# Side-chain replacements in a minibinder against integration host factor subunit beta

Target, integration host factor subunit beta from Haemophilus influenzae: MTKSELMEKLSAKQPTLSAKEIENMVKDILEFISQSLENGDRVEVRGFGSFSLHHRQPRLGRNPKTGDSVNLSAKSVPYFKAGKELKARVDVQA

Starting binder, 65 residues: SKYSDDEIFELMVKAAGGDFDAVALLLLAVAREMAKESKSEKGKKTARRFLEEFGPPFESELSSQ

Computed backbone of the complex, before any changes:
Amino acid sequence: MTKSELMEKLSAKQPTLSAKEIENMVKDILEFISQSLENGDRVEVRGFGSFSLHHRQPRLGRNPKTGDSVNLSAKSVPYFKAGKELKARVDVQA
Amino acid sequence: SKYSDDEIFELMVKAAGGDFDAVALLLLAVAREMAKESKSEKGKKTARRFLEEFGPPFESELSSQ
Repeated sequence: MTKSELMEKLSAKQPTLSAKEIENMVKDILEFISQSLENGDRVEVRGFGSFSLHHRQPRLGRNPKTGDSVNLSAKSVPYFKAGKELKARVDVQA
Repeated sequence: SKYSDDEIFELMVKAAGGDFDAVALLLLAVAREMAKESKSEKGKKTARRFLEEFGPPFESELSSQ
């Protein structure tokens, strides 16, 4: 599913809004999630799950070319933990 | 921001299995949190408007499918 497909379907549900207005609202909602995660906050999505940062645990790896130990951590990635109801909805359609 | 809109959107779509109704319900649920927690008045206004335009009764239609 693309952003364009989402916006088309939202427009069909609310034809009084312009495509640009819908785009701007969706953009602001996505940005709220991004900003919350940057601040170290989680975003609860009641009935669906939560957005959070998933930290890769620090590990000492080796550079295969030099043999030096390197730190393979230091990444935080957005993660969504789905609740039971959302998982059941998605699995039924598969 | 540090995380792109595309990155966050793809995460939502994956969680929803590509289902429009589930993505729309996710956006509504986030908008509820945004109306409470956004630090900008623009953000709060956007959240409230999204809830007004796509909440009940349209939310009920999404959930009944």

The site is a broad, mostly hydrophobic surface. Target helices supply L6, L10, M25, I29, L30, F32 and I33, and target strands add V45, F48, F51, P78 and F80. Charged target residues, including K3, E21, D28, E31 and E38, border these patches. The binder meets the site mainly through its N-terminal loop and the first three of its four helices.

Every structure and binding outcome here is computed, and none comes from a measurement. Each design is made from and compared with the working design, the best sequence up to that point.

## Design 1: L25V

Binder L25, in helix 2, rests against target F48. The predicted effect of L25V is reduced target engagement relative to the starting binder. Valine still touches F48, but its shorter, beta-branched side chain may cover the ring less well and suit the helix less. Leucine stays.

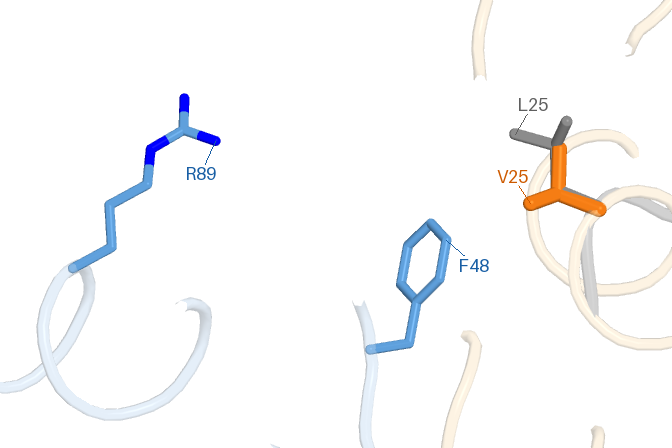
L25V beside target F48 and R89, with the old side chain in gray, the new one in orange and target residues in blue. Throughout, dashed lines are the polar contacts of just the one model drawn; the description keeps to bonds found in a majority of the models.

## Design 2: D19N

Binder D19, in the loop before helix 2, only grazes target R89 and Q93. In this binder, D19N does not appreciably alter predicted binding. Asparagine forms a hydrogen bond to target Q93, which may be worth little more than the bonds to water it displaces. The replacement is not kept.

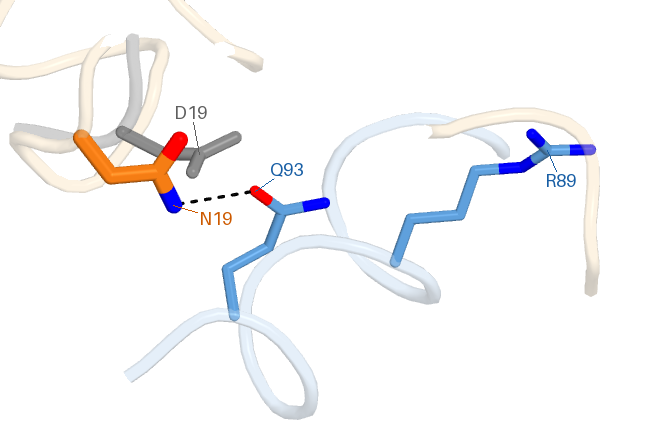
D19N with target R89 and Q93.

## Design 3: F20Y/D21F

In helix 2, binder F20 contacts target M1, L6, K9, L10 and K13, while binder D21 hardly reaches target R89. The modeled interaction between the target and the F20Y/D21F variant is essentially unaffected. Tyrosine retains only target K9, and the new phenylalanine remains marginal. The contacts do not explain why the lost packing costs so little. Neither replacement is kept.

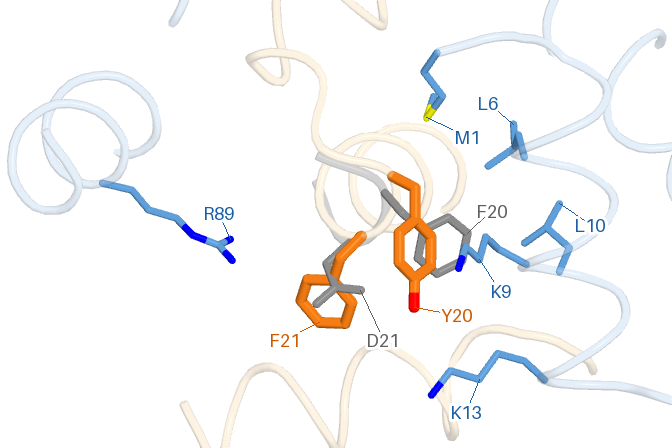
F20Y/D21F with target M1, L6, K9, L10, K13 and R89.

## Design 4: M34A

Binder M34, in helix 2, lies across target D28, I29 and F32. In terms of predicted binding, M34A is a slight improvement over the working design. Alanine touches only F32, but binder L27 now reaches target V26 and binder A31 reaches target I29. Removing bulk may let the helices settle together more comfortably. M34A is carried forward.

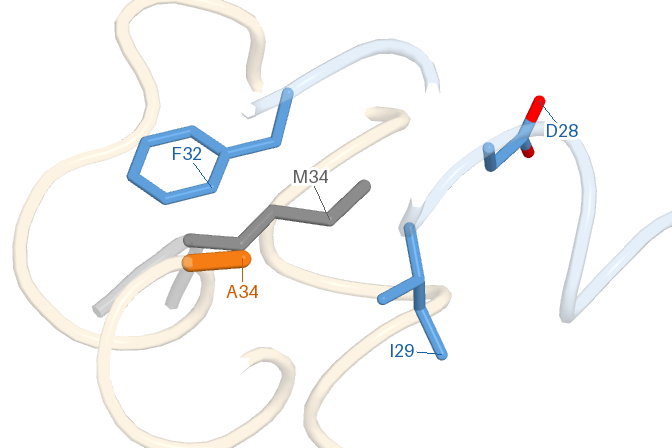
M34A opposite target D28, I29 and F32.

## Design 5: Y3P

Binder Y3, in the N-terminal loop, sits among target L37, E38, L53 and P78. The modeled complex suggests that Y3P loosens binding. Proline keeps these partners except E38 and makes a backbone hydrogen bond to target S34, while binder K2 loses its backbone bond to target E38. The rigid ring may restrict how the loop fits. Tyrosine stays.

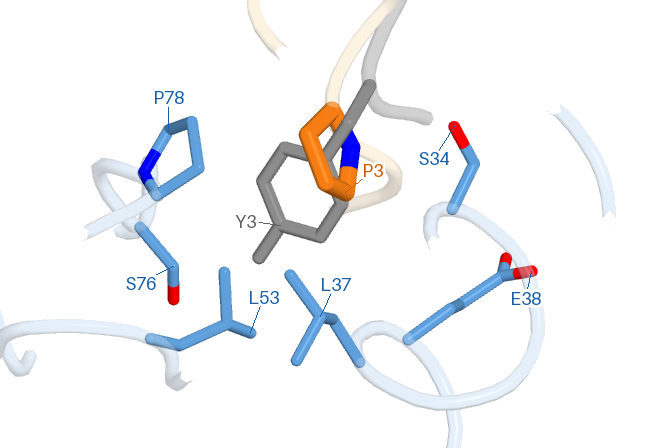
Y3P with target S34, L37, E38, L53 and P78.

## Design 6: Y3L

The same binder tyrosine, against target L37, E38, L53 and P78, becomes leucine. The sequence containing Y3L is predicted to bind with about unchanged tightness. Leucine preserves those contacts, adds target S34 and bonds through its backbone to target E38. An aromatic ring therefore seems unnecessary if the residue is hydrophobic and leaves the backbone free. The working design is unchanged.

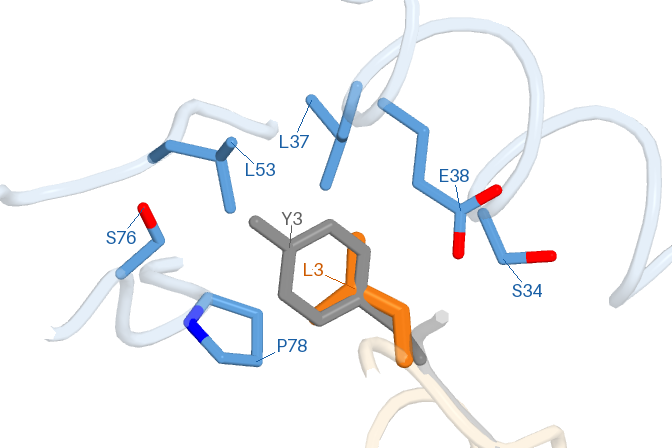
Y3L among target S34, L37, E38, L53 and P78.

## Design 7: V30S/E53A

Binder V30, in helix 2, contacts target I29, I33 and V45. Binder E53, in helix 3, hydrogen-bonds to target Q14 and touches target L17. Computed target engagement is slightly reduced with V30S/E53A. Serine scarcely reaches the hydrophobic patch, and alanine keeps only the backbone bond to Q14. Either loss could account for the decline, and the pair is dropped.

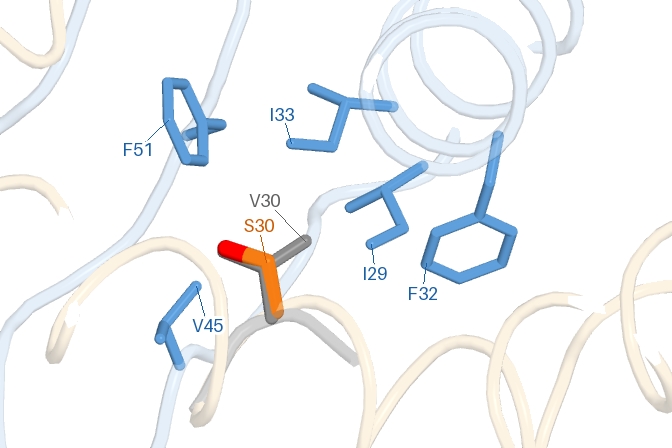
V30S facing target I29, F32, I33, V45 and F51.

## Design 8: D5Y/V23D

Binder D5, in helix 1, touches target L30, and binder V23, in helix 2, touches target M1 and L6. In this binder, D5Y/V23D leaves predicted binding about the same. Tyrosine spreads over target K3, V26, K27 and L30, while aspartate all but loses valine's contacts. A gain and a loss may be cancelling. Neither replacement is kept.

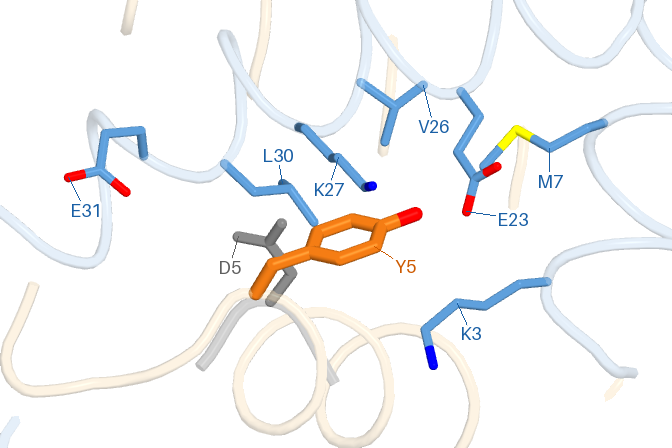
D5Y with target K3, V26, K27, L30 and E31.

## Design 9: G17Y/F58Y

Binder G17, in a loop, skims target V90, and binder F58, in helix 4, meets target L10 and K13. The computed interaction between the target and the G17Y/F58Y variant is largely unaffected. Binder Y17 rests on V90, while binder Y58 holds only K13. Packing seems to be redistributed without net benefit, and the working design stands.

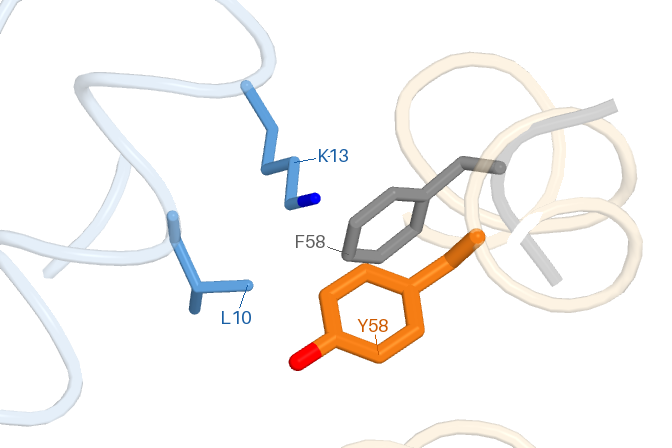
F58Y beside target L10 and K13.

## Design 10: E37L

Binder E37, at the end of helix 2, leans on target F32. In terms of predicted binding, E37L is neither a gain nor a loss. Leucine touches the same ring, suggesting that glutamate's methylene groups already supply the useful nonpolar contact. Glutamate stays.

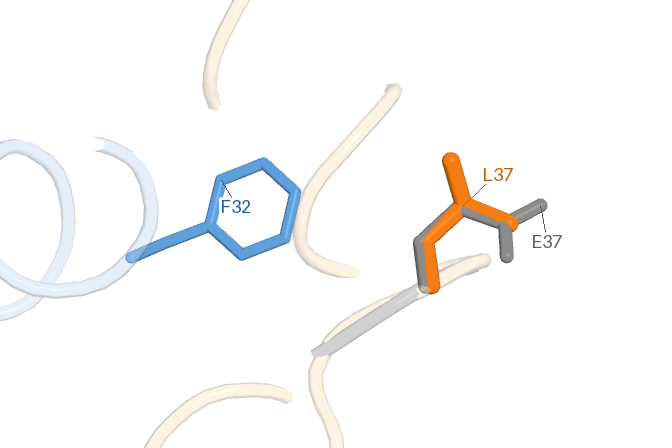
E37L against target F32.

## Design 11: T46S

Binder T46, in helix 3, contacts target M25 and D28 and hydrogen-bonds to the latter. The modeled complex suggests that T46S tightens binding relative to the working design. Serine preserves all of these interactions, and binder K42 now meets target D28 too. Shedding a methyl group while keeping the hydroxyl may ease the fit between the helices. T46S joins M34A in the working design.

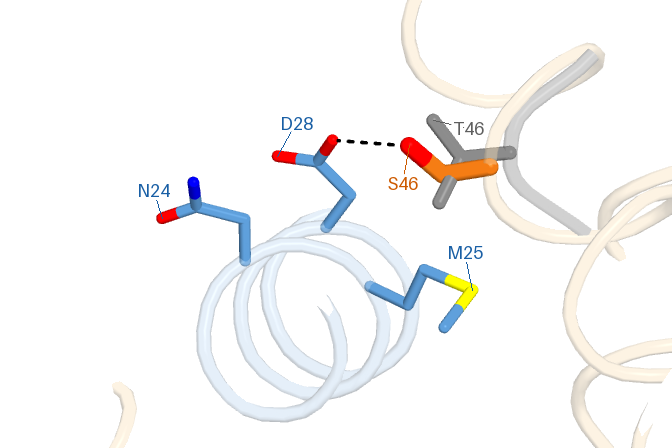
T46S with target N24, M25 and D28.

## Design 12: F20W/R49Y

Binder F20 contacts target M1, L6, K9 and L10. Binder R49, in helix 3, forms a salt bridge with target E21 and lies against target M25. The sequence containing F20W/R49Y is predicted to bind more loosely. Tryptophan exchanges target L10 for target E5, and tyrosine keeps M25 but loses the salt bridge. A poorer ring fit, the lost charge pair or both may be responsible. The pair is dropped.

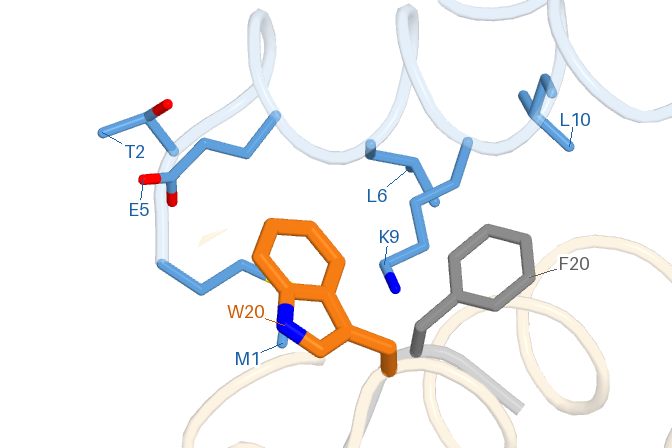
F20W with target M1, E5, L6, K9 and L10.

## Design 13: V23W/R49M

Binder V23 touches target M1 and L6, and binder R49 engages target E21 and M25. With V23W/R49M, predicted target engagement is comparable to that of the working design. Tryptophan covers target L6, M7 and L10, while methionine gives up the salt bridge and only brushes M25. Either the added packing compensates or the bridge matters little. Neither replacement is kept.

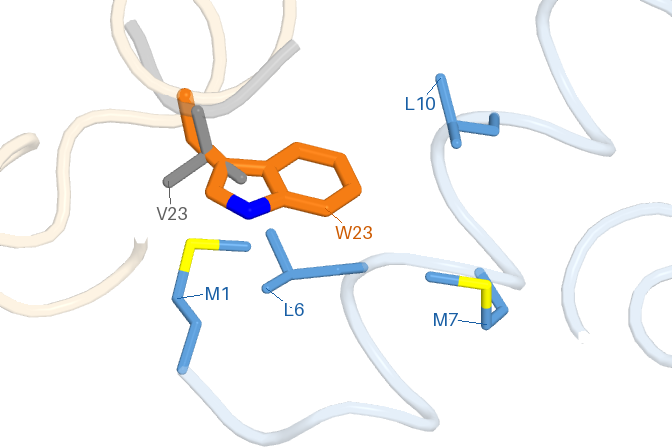
V23W beside target M1, L6, M7 and L10.

## Design 14: F9Y

Binder F9, in helix 1, nestles against target M1, T2, K3 and L6. In this binder, F9Y makes no clear difference to computed binding. Tyrosine hydrogen-bonds to the backbone of target M1 and T2, but the cost of stripping water from its hydroxyl may offset that gain. Phenylalanine stays.

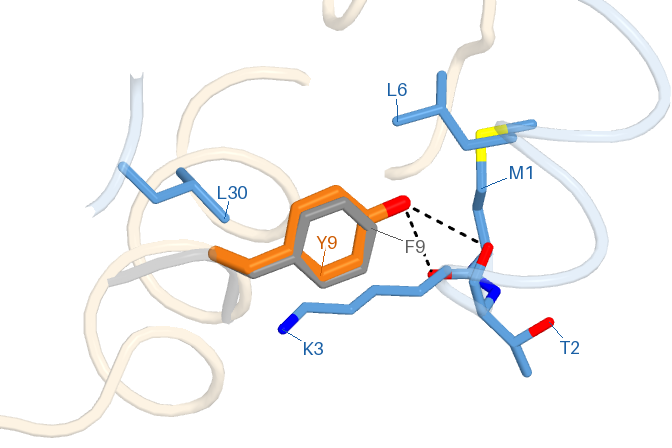
F9Y with target M1, T2, K3, L6 and L30.

## Design 15: G43I

Binder G43, in helix 3, has only faint contact with target D28. The predicted interaction between the target and the G43I variant probably suffers. Isoleucine reaches target D28, E31 and F32, while binder K42 loses its packing against D28. A bulky nonpolar group may be poorly suited to these acidic neighbors. Glycine stays.

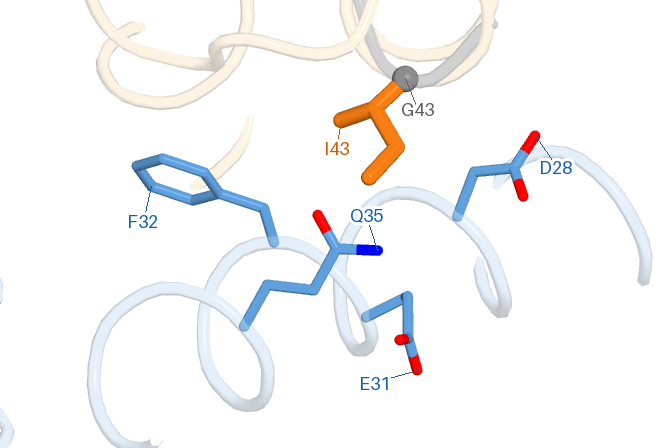
G43I near target D28, E31, F32 and Q35.

## Design 16: I8D

Binder I8, in helix 1, fits between target L30, I33 and P78. In terms of predicted binding, I8D is a large step backward. Aspartate hydrogen-bonds to the side chain and backbone of target S34, but loses P78 and remains against L30 and I33. Placing a charge in this hydrophobic pocket likely costs far more than the bonds return. Isoleucine stays.

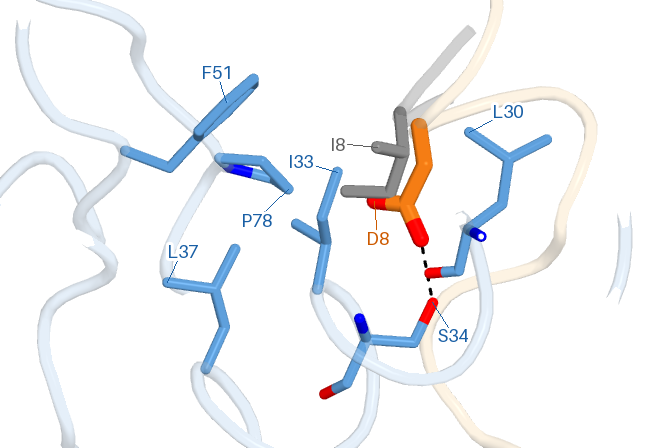
I8D among target L30, I33, S34, L37, F51 and P78.

## Design 17: V13N/A22L

Binder V13, in helix 1, just reaches target M1, and binder A22, in helix 2, grazes target R89. The modeled complex suggests that V13N/A22L slightly tightens binding. Asparagine touches M1 and hydrogen-bonds to its backbone, while leucine lies along target R89, V90 and Q93. Both plausibly extend the interface, though their contributions cannot be separated. Both enter the working design.

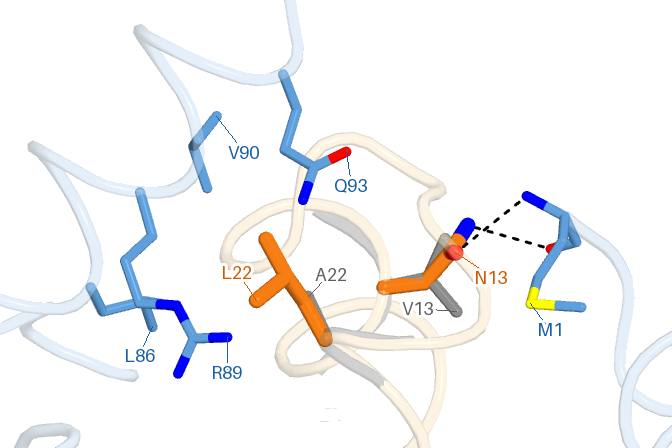
V13N/A22L with target M1, L86, R89, V90 and Q93.

## Design 18: L11V/F50W

Binder L11, in helix 1, contacts target F51, P78 and Y79, and binder F50, in helix 3, contacts target L10, M25 and I29. The sequence containing L11V/F50W is expected to bind about as tightly as the working design. Both positions retain their partners. Valine adds target F80, and tryptophan adds target V26 and a hydrogen bond to the target M25 backbone. These patches may already be adequately covered, and the pair is not kept.

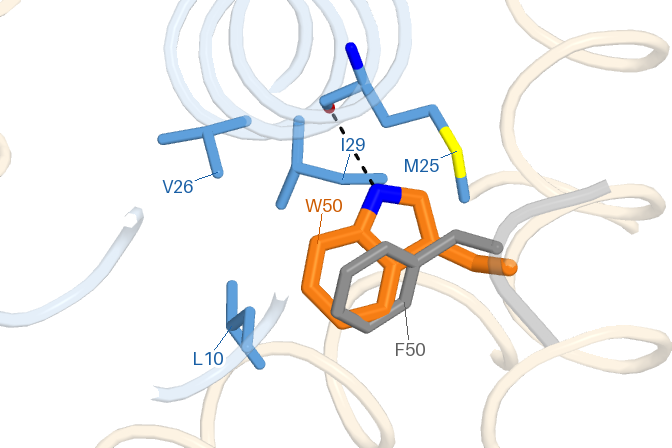
F50W with target L10, M25, V26 and I29.

## Design 19: E61W

Binder E61, in helix 4, has no consistent partner on the target. The computed effect of E61W on target engagement is negligible. Tryptophan reaches target F48 and R89, but binder L27 trades target V26 and I29 for target L6, and binder F58 leaves target K13. These shifts may cancel any benefit. Glutamate stays.

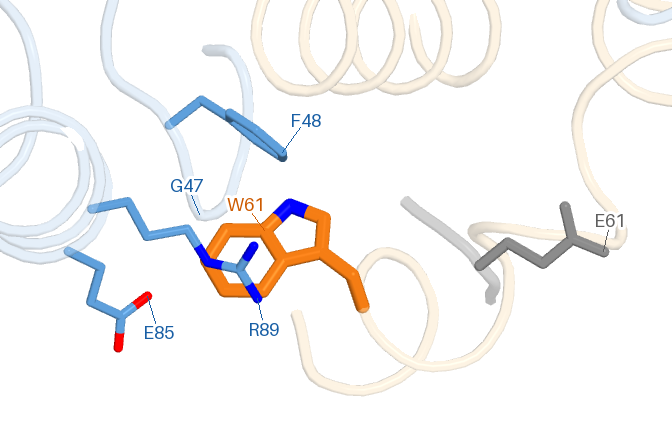
E61W, with the old binder laid onto the new pose, near target G47, F48, E85 and R89.

## Final design: V13N/A22L/M34A/T46S

The best sequence overall: SKYSDDEIFELMNKAAGGDFDLVALLLLAVAREAAKESKSEKGKKSARRFLEEFGPPFESELSSQ

With these replacements together, the binder is predicted to bind far better than the starting design, and its interface is modeled with confidence.

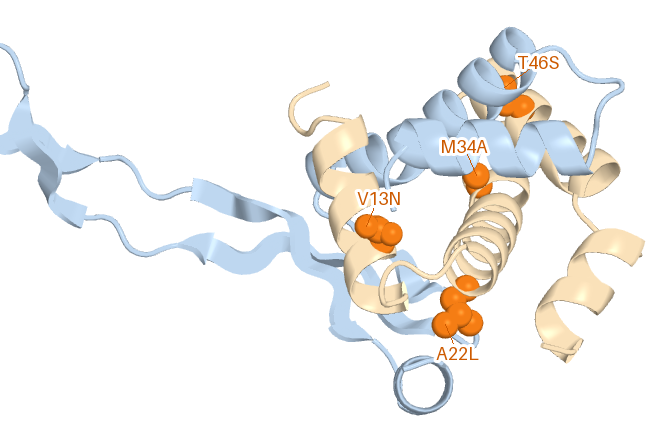
The whole final complex, with the target in pale blue, the binder in pale orange and the side chains changed by V13N/A22L/M34A/T46S as orange spheres.

## What this target wants from a binder

The predictions favor hydrophobic coverage of the middle of the site. The clearest case is binder I8 against target L30, I33 and P78. Binder F9, L11, F20, V30 and F50 also provide nonpolar packing, though their individual importance is less certain. At binder position 25, leucine is favored over valine beside target F48, and position 3 accepts tyrosine or leucine.

Along target M25 to F32, small side chains are favored at particular binder positions: alanine at 34, serine at 46 with its hydrogen bond to target D28, and probably glycine at 43. Toward the target's termini, binder N13 and L22 help modestly as a pair, offering an amide to the backbone of target M1 and a nonpolar surface to target R89, V90 and Q93.

The predictions argue most strongly against aspartate at binder position 8. They also disfavor proline at position 3, the F20W/R49Y pair and, mildly, V30S/E53A. An added aromatic contact or hydrogen bond often leaves predicted binding unchanged, so each is best weighed against the packing it disturbs elsewhere.